Recognizing a strand and its flanking helices on an SDR family oxidoreductase

A tryptophan sits in one of the helices that border this site on an SDR family oxidoreductase from Kaistella. The site also includes a β-strand, further helices and several loops, and the binder is an 89-residue miniprotein. All structures and outcomes here are computational predictions, not experimental measurements.

Target sequence, possibly one domain of the protein: MVDAFYDLATENSVAVLLSSMMGHDVSPNAEYDKALMNPQESGSFETVSQFVGGSSDVMYNFAKRGVHLLTQKNANKWGHKRARIVSVSPGVIETPMALKAAEEHPERMEMIKKATPLQRNGKPEDIADVVHFLVSDKARFITGTDILVDGGVMLNIKTNKS

Starting binder: SRKKIFIYVEPTADDAEQFEDILEAILKNLSDNDGLLIIILAKNDQPGGRAKLFVASGGKVTEFEVEDDSPASLLDDPEIKEKIIEALR

A model of the two together, with the target as the first chain:
Amino acid sequence: MVDAFYDLATENSVAVLLSSMMGHDVSPNAEYDKALMNPQESGSFETVSQFVGGSSDVMYNFAKRGVHLLTQKNANKWGHKRARIVSVSPGVIETPMALKAAEEHPERMEMIKKATPLQRNGKPEDIADVVHFLVSDKARFITGTDILVDGGVMLNIKTNKS
Amino acid sequence: SRKKIFIYVEPTADDAEQFEDILEAILKNLSDNDGLLIIILAKNDQPGGRAKLFVASGGKVTEFEVEDDSPASLLDDPEIKEKIIEALR
């Protein structure tokens, strides 16, 4: 997809890849990062499988890490067109389905909010406003990086895992 | 020339509704964009999943829902290219 967008891109074009805060819940490793960036290469599936161990949650995290790496990999190529590529990683976003699920386990939702520096979950608009800024000329020196929009919760989740 | 904005996500079954709501909010925020906006929601990992493509320019939004094994091929489709070209006007 990014290559198809690159073919259409011109000066001042911006690509935004949506990821997740869970892509930040993966310890960097040079071998599997290379495999994530080159999924077509021989041995890449075996490399990712060694780290995933068959867990769907771990697979999700590695897939979202792959979005961050794809953004980094393409920044120079896009910059030669004077175009930008960024990723955005949402945290916990309240949707109608997420709120309904939280009614069954309200203590988990409260624990997440208490662990969040901003003391709340996000809304779709919190992400959309960041995307609006990132595609504007005010963000003209931002490329090749991920913007974590999680109210700060990943700071406290990572701390609890160390 | 006109600014081009590309937005892409590959959802799973578990996060598809979340990203649909986020993309709706993005479309609302960027509806006033004078350039070209292309948004691709790739098919989720469920059997029979469908991709969605939004093409927006000058406040006009066109939505496509497609059967697709490769979302990249959507931008090579002559009908989609024609609509993208029309949106650039």
């Amino acid at each position: 997809m990014v290559d198809a967008f690159y073919d259409l891109a011109t000066e001042n074009s911006v690509a935004v890849l949506l990821s997740s805060m869970m892509g930040h819940d993966v310890s960097p490793n040079a071998e599997y990062d290379k495999a994530l960036m080159n999924p077509q290469e021989s041995g890449s599936f075996e490399t990712v499988s060694q780290f995933v161990g068959g867990s769907s949650d771990v697979m999700y995290n590695f897939a979202k890490r792959g979005v961050h790496l794809l953004t980094q990999k393409n920044a120079n190529k896009w910059g030669h067109k004077r175009a930008r590529i960024v990723s955005v990683s949402p945290g916990v976003i309240e949707t109608p389905m997420a709120l309904k699920a939280a009614e069954e386990h309200p203590e988990r939702m409260e624990m997440i909010k208490k662990a969040t520096p901003l003391q709340r979950n996000g809304k779709p608009e919190d992400i959309a406003d960041v995307v609006h800024f990132l595609v504007s000329d005010k963000a003209r020196f931002i490329t090749g990086t991920d913007i974590l929009v999680d109210g700060g919760v990943m700071l406290n989740i990572k701390t609890n895992k160390s | 020339s006109r600014k081009k904005i590309f937005i892409y996500v590959e959802p799973t079954a578990d996060d598809a509704e979340q990203f649909e709501d986020i993309l709706e909010a993005i479309l609302k925020n960027l509806s006033d964009n004078d350039g070209l906006l292309i948004i691709i929601l790739a098919k989720n990992d469920q059997p029979g999943g469908r991709a969605k493509l939004f093409v927006a320019s000058g406040g006009k939004v066109t939505e496509f829902e497609v059967e697709d094994d490769s979302p990249a091929s959507l931008l090579d489709d002559p009908e989609i290219k024609e609509k993208i070209i029309e949106a650039l006007r």

In the starting model, the binder's first strand pairs with the target's strand through backbone hydrogen bonds, from binder K4, F6 and Y8 to target V14, V16 and L18. Binder F6 reaches the tryptophan, target W78. The binder's first helix runs from target Y60 past P124 to V135. Each variant is made from the running best, initially this design, and compared with it.

The variant with F6L and I40M ranks worse. On the binder's first strand, leucine keeps the backbone pairing and meets target M1, but gives up target L8, A9 and W78, which the phenyl ring reached. On the second strand, methionine loses the isoleucine's contact with target M1 and F5. Either loss of nonpolar surface could be responsible.

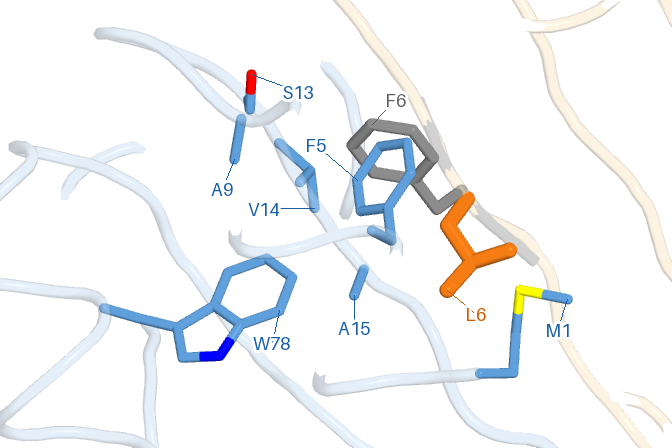
F6L is shown with the old side chain in gray, the new one in orange, and target residues including F5, A9 and W78 in blue. The close-ups each come from a single predicted structure, whose polar contacts are dashed; the text follows the consensus of the predictions, so the two can differ.

Combining I7H, I38V and I40M is strongly disfavored by the calculation. Histidine touches target V16 instead of L18, bringing a polar ring to a nonpolar surface. In the binder's second strand, V38 loses a marginal contact with target L8, and M40 again fails to engage M1 and F5.

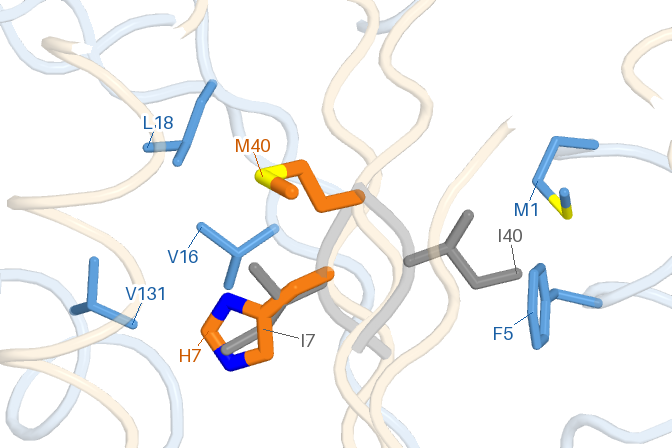
I7H and I40M are shown with target M1, F5, V16 and L18.

K4N with D21N ranks better and becomes the running best. Binder N4 preserves the hydrogen bonds to target L8 and V14 and adds one from its backbone to S13. In the first helix, N21 rests against target P124 as the aspartate did. Removing a negative charge near target E125 may help, although the two substitutions are not tested separately.

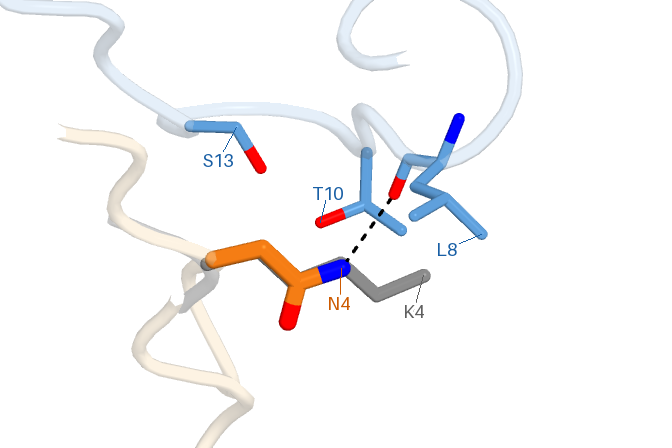
K4N is shown with target L8, T10 and S13.

Predicted affinity is lower with R2K, E10I and L30F. Binder loop position 2 loses its backbone hydrogen bond to target T10, while I10, in another loop, retains the one to K64. In the first helix, F30 meets target H132 and V135 just as leucine did, so the larger ring finds no new partner.

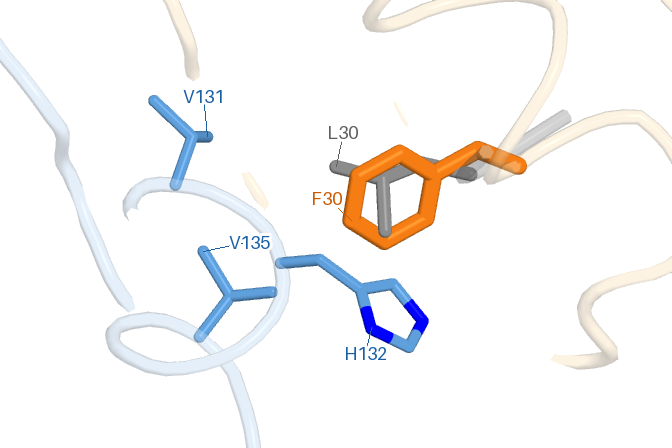
L30F is shown with target V131, H132 and V135.

Together, D15F, I26R and P71I are expected to hurt greatly. In the binder's first helix, F15 abandons the aspartate's hydrogen bond to target Y60 for contact with L18 and I93. Binder R26 trades nonpolar contact with target A128 and V131 for a salt bridge to D129, and I71, in the second helix, loses target M1. The whole binder shifts, suggesting that the new interactions do not substitute for those that positioned it.

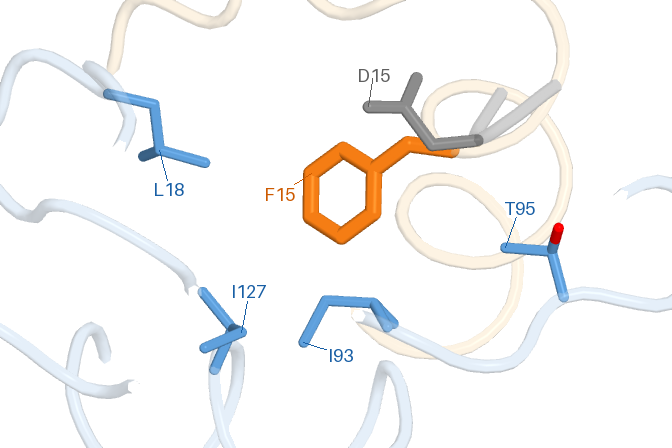
D15F is shown with target L18, I93, T95 and I127, with the old binder laid onto the new pose.

The pair K3R and I7V ranks worse. Arginine in the binder's opening loop adds a hydrogen bond to the backbone of target N12 but loses the lysine's salt bridge to D137, so equal charge does not guarantee equal pairing. The shorter V7 keeps target L18 but no longer reaches V16. Binder L30 also loses target H132 and V135.

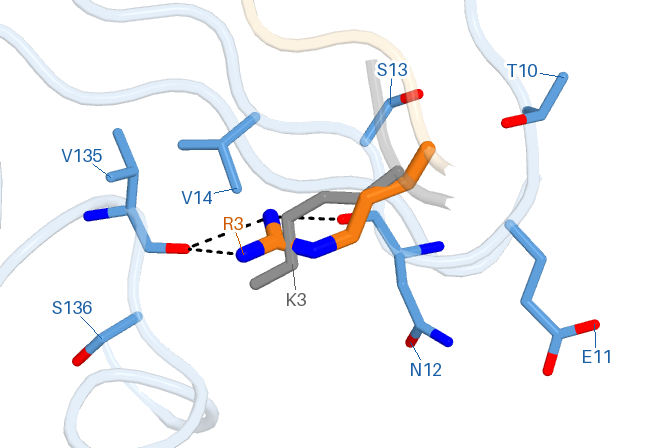
K3R is shown with target N12, V135 and S136.

The calculation disfavors L27A with A51I. These positions, in the binder's first helix and third strand, have no consistent contact with the target before or after. The contacts do not explain the result; altered packing within the binder is one possibility.

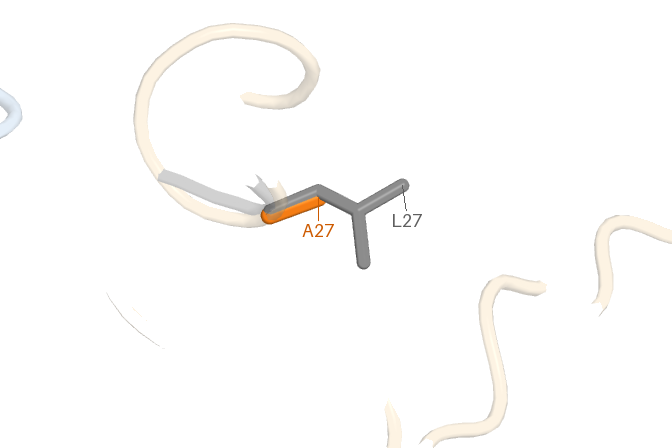
L27A is shown with no target residue close enough to be drawn.

With E17I and Q18Y in the first helix, predicted affinity is much lower. Binder E17 hydrogen-bonds to target T95 and the backbone of M97, whereas isoleucine can only lean against M97. Binder Y18 keeps target I93 and adds a hydrogen bond to the G91 backbone, which apparently does not compensate. Binder T12 also loses target Y60.

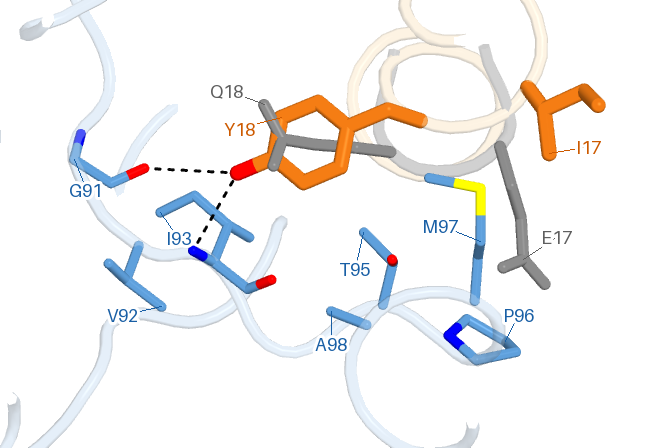
Q18Y and E17I are shown with target G91, I93, T95 and M97.

I22V with I40E ranks much worse. In the binder's first helix, valine still touches target P124 and I127 but falls short of P90. Glutamate at position 40 loses target M1 and F5, plausibly because a carboxylate is a poor partner for these nonpolar side chains.

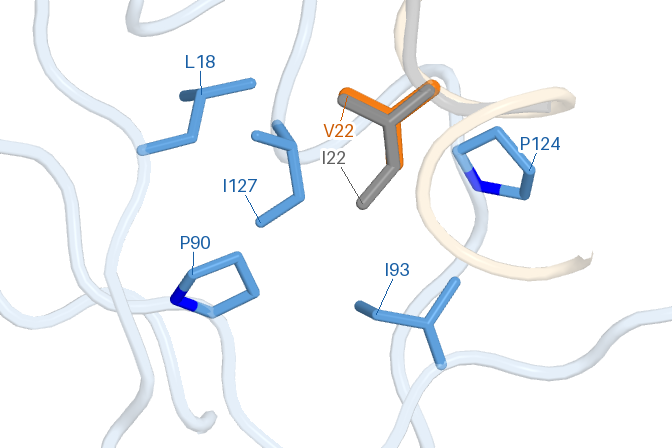
I22V is shown with target P90, P124 and I127.

A variant carrying I5T, I7V and L36V is expected to hurt binding. Binder T5 still meets target V135, though with a smaller, more polar side chain. Binder V7 again loses target V16, and V36, on the second strand, loses a faint contact with L8. Each substitution trims nonpolar bulk, which may loosen the fit.

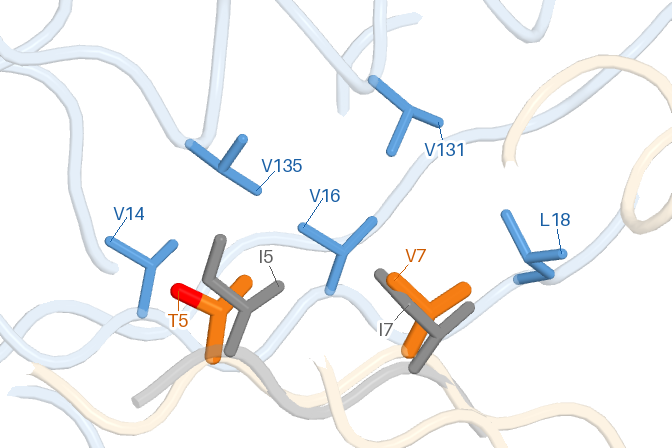
I7V and I5T are shown with target V16, L18 and V135.

N4R, N29K and D32K together are favored by the calculation, and all are carried into the new running best. Binder R4 keeps the hydrogen bonds to target L8 and V14, exchanging the S13 bond for contact with T10. In the first helix, K29 forms a salt bridge with target D129, which asparagine only grazed. Loop position 32 makes no lasting contact as either residue. Added positive charge may suit the acidic target surface, but no substitution can be credited alone. The gain comes even though binder I7 loses target V16 and L18.

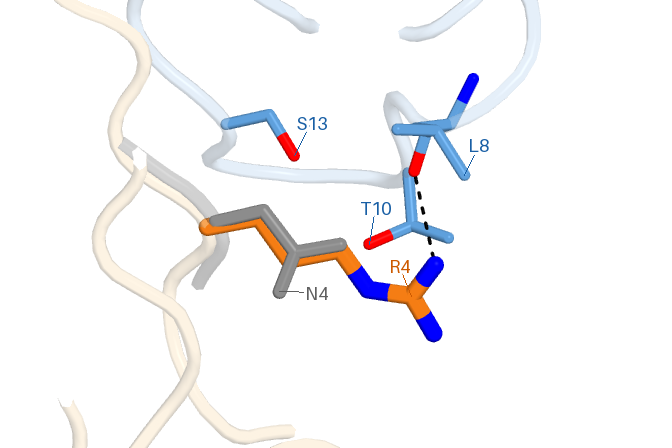
N4R is shown with target L8, T10 and S13.

Predicted affinity is far lower with R4H and Y8F. Binder H4 loses target T10 but regains the backbone bond to S13. Binder F8 keeps the strand pairing and the tyrosine's neighbors, adding target V2 and A15. These contacts do not account for so large a drop, and the lost charge and lost hydroxyl cannot be told apart as causes.

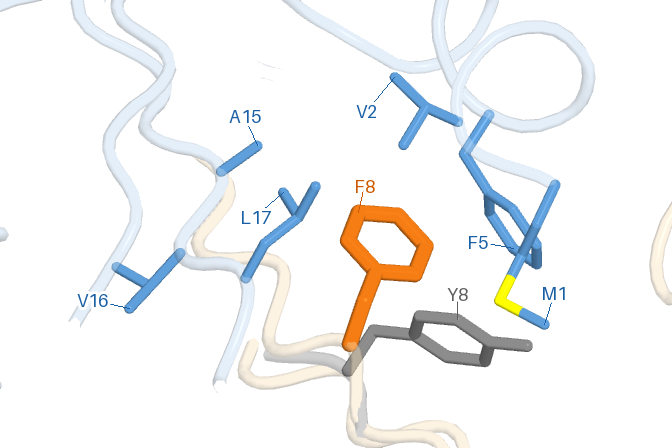
Y8F is shown with target M1, V2, F5, A15 and L17.

The set R4Y, E17R and F19H ranks much worse. Binder Y4 touches target T10 but lacks the hydrogen bond to the L8 backbone. Binder R17 keeps contact with target M97 while losing the glutamate's hydrogen bonds, probably because arginine donates where glutamate accepts. In the same helix, H19 presents a more polar ring to target L18.

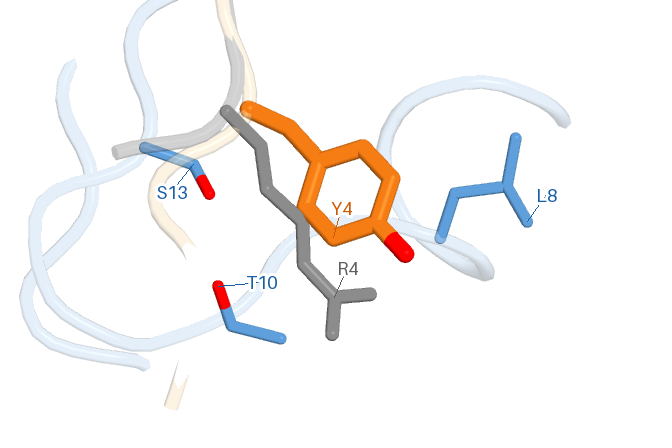
R4Y is shown with target L8, T10 and S13.

F6P with Y8W is heavily disfavored by the calculation. Proline has no backbone NH, and binder position 6 loses its pairing with target V14 and V16 along with the ring's contacts from F5 to W78. Binder W8 keeps the backbone bond to V16 but loses the one to L18, as well as contact with M1, F5 and L17. Much of the shared sheet comes undone.

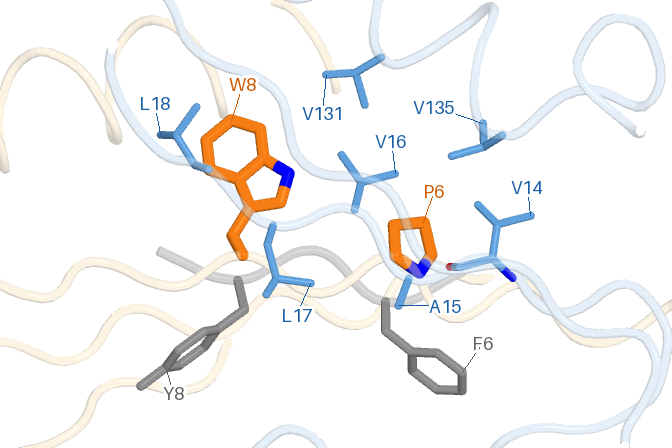
F6P and Y8W are shown with target V14, A15, V16, L17 and L18.

I40L and L75V are expected to hurt. Binder L40 loses target M1 and F5 despite matching isoleucine in size, which suggests that the position of the branch matters. In the second helix, the shorter V75 no longer reaches target A4.

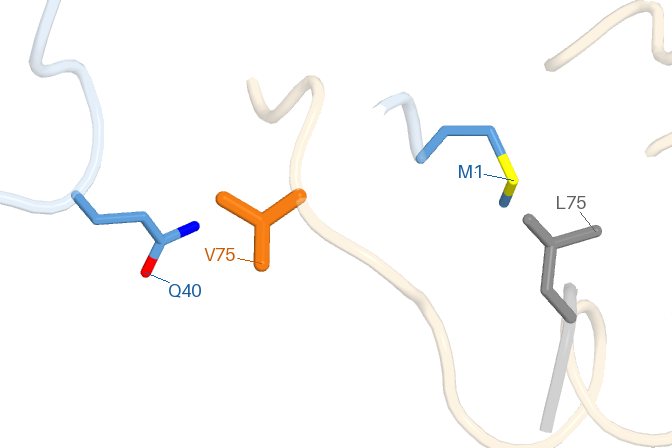
L75V is shown with target M1 and Q40, with the old binder laid onto the new pose.

For F6Y with I22A, predicted affinity is much lower. Binder Y6 keeps the strand pairing and adds a hydrogen bond to the backbone of target L8, but loses W78. Binder A22 only brushes target P124 and A128, probably leaving a gap where isoleucine met P90 and I127.

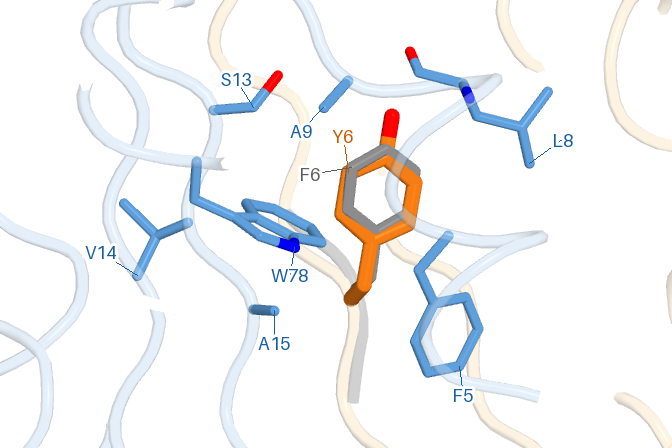
F6Y is shown with target F5, L8, A9 and W78.

E17G with L30F ranks much worse. Glycine removes the binder's contacts with target T95 and M97 and may also destabilize the helix. Binder F30 keeps target H132 and V135 and this time adds V131, so the visible loss lies mainly at position 17.

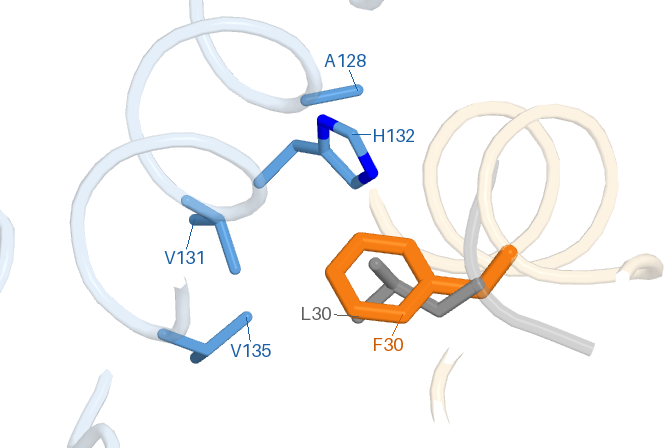
L30F is shown with target V131, H132 and V135.

The calculation strongly disfavors R4I with V9E. Binder I4 loses the hydrogen bonds to target L8 and V14 and the contact with T10. Binder E9 gives up the valine's contact with target L18 and only skims K64, without a salt bridge. Both ends of the binder's first strand thus appear less well held.

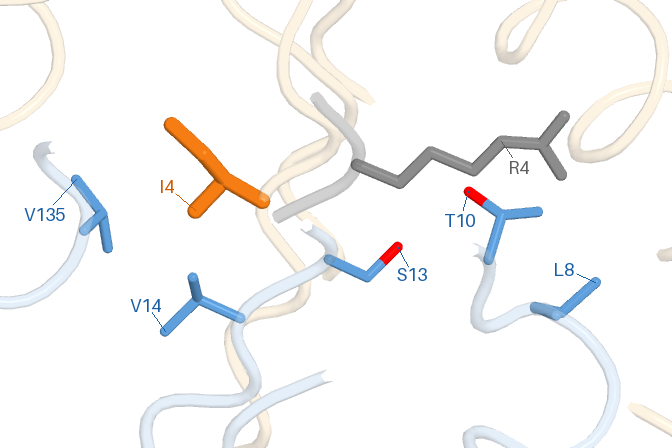
R4I is shown with target L8, T10, S13 and V14.

The best design overall carries K4R, D21N, N29K and D32K relative to the start. It ranks far better than the starting binder, and its interface is predicted with confidence.

Final binder: SRKRIFIYVEPTADDAEQFENILEAILKKLSKNDGLLIIILAKNDQPGGRAKLFVASGGKVTEFEVEDDSPASLLDDPEIKEKIIEALR

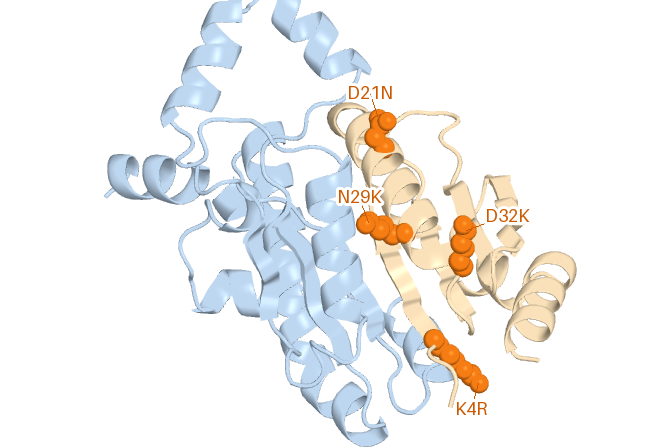
The final complex is shown with the target in pale blue, the binder in pale orange and the side chains that differ from the start as orange spheres.

The predictions favor a binder that extends the target's sheet through the backbones of positions 4, 6 and 8. Phenylalanine at 6 reaches target W78, tyrosine at 8 lies against M1, F5 and L17, and valine at 9 covers L18. Isoleucines at 22, 26 and 40 and leucines at 30 and 75 fit the nonpolar patches on either side. Around this core, the favored design places D15 at target Y60, E17 at T95 and M97, K3 at D137 and K29 at D129, with arginine at 4, neutral asparagine at 21 and lysine at 32.

The calculations argue against proline in the pairing strand, smaller or charged side chains at the nonpolar contacts, and loss of the hydrogen-bond acceptors at 15 and 17. Because every variant changes several residues, these preferences are inferences, best supported where a pattern recurs, as at binder positions 6, 17 and 40.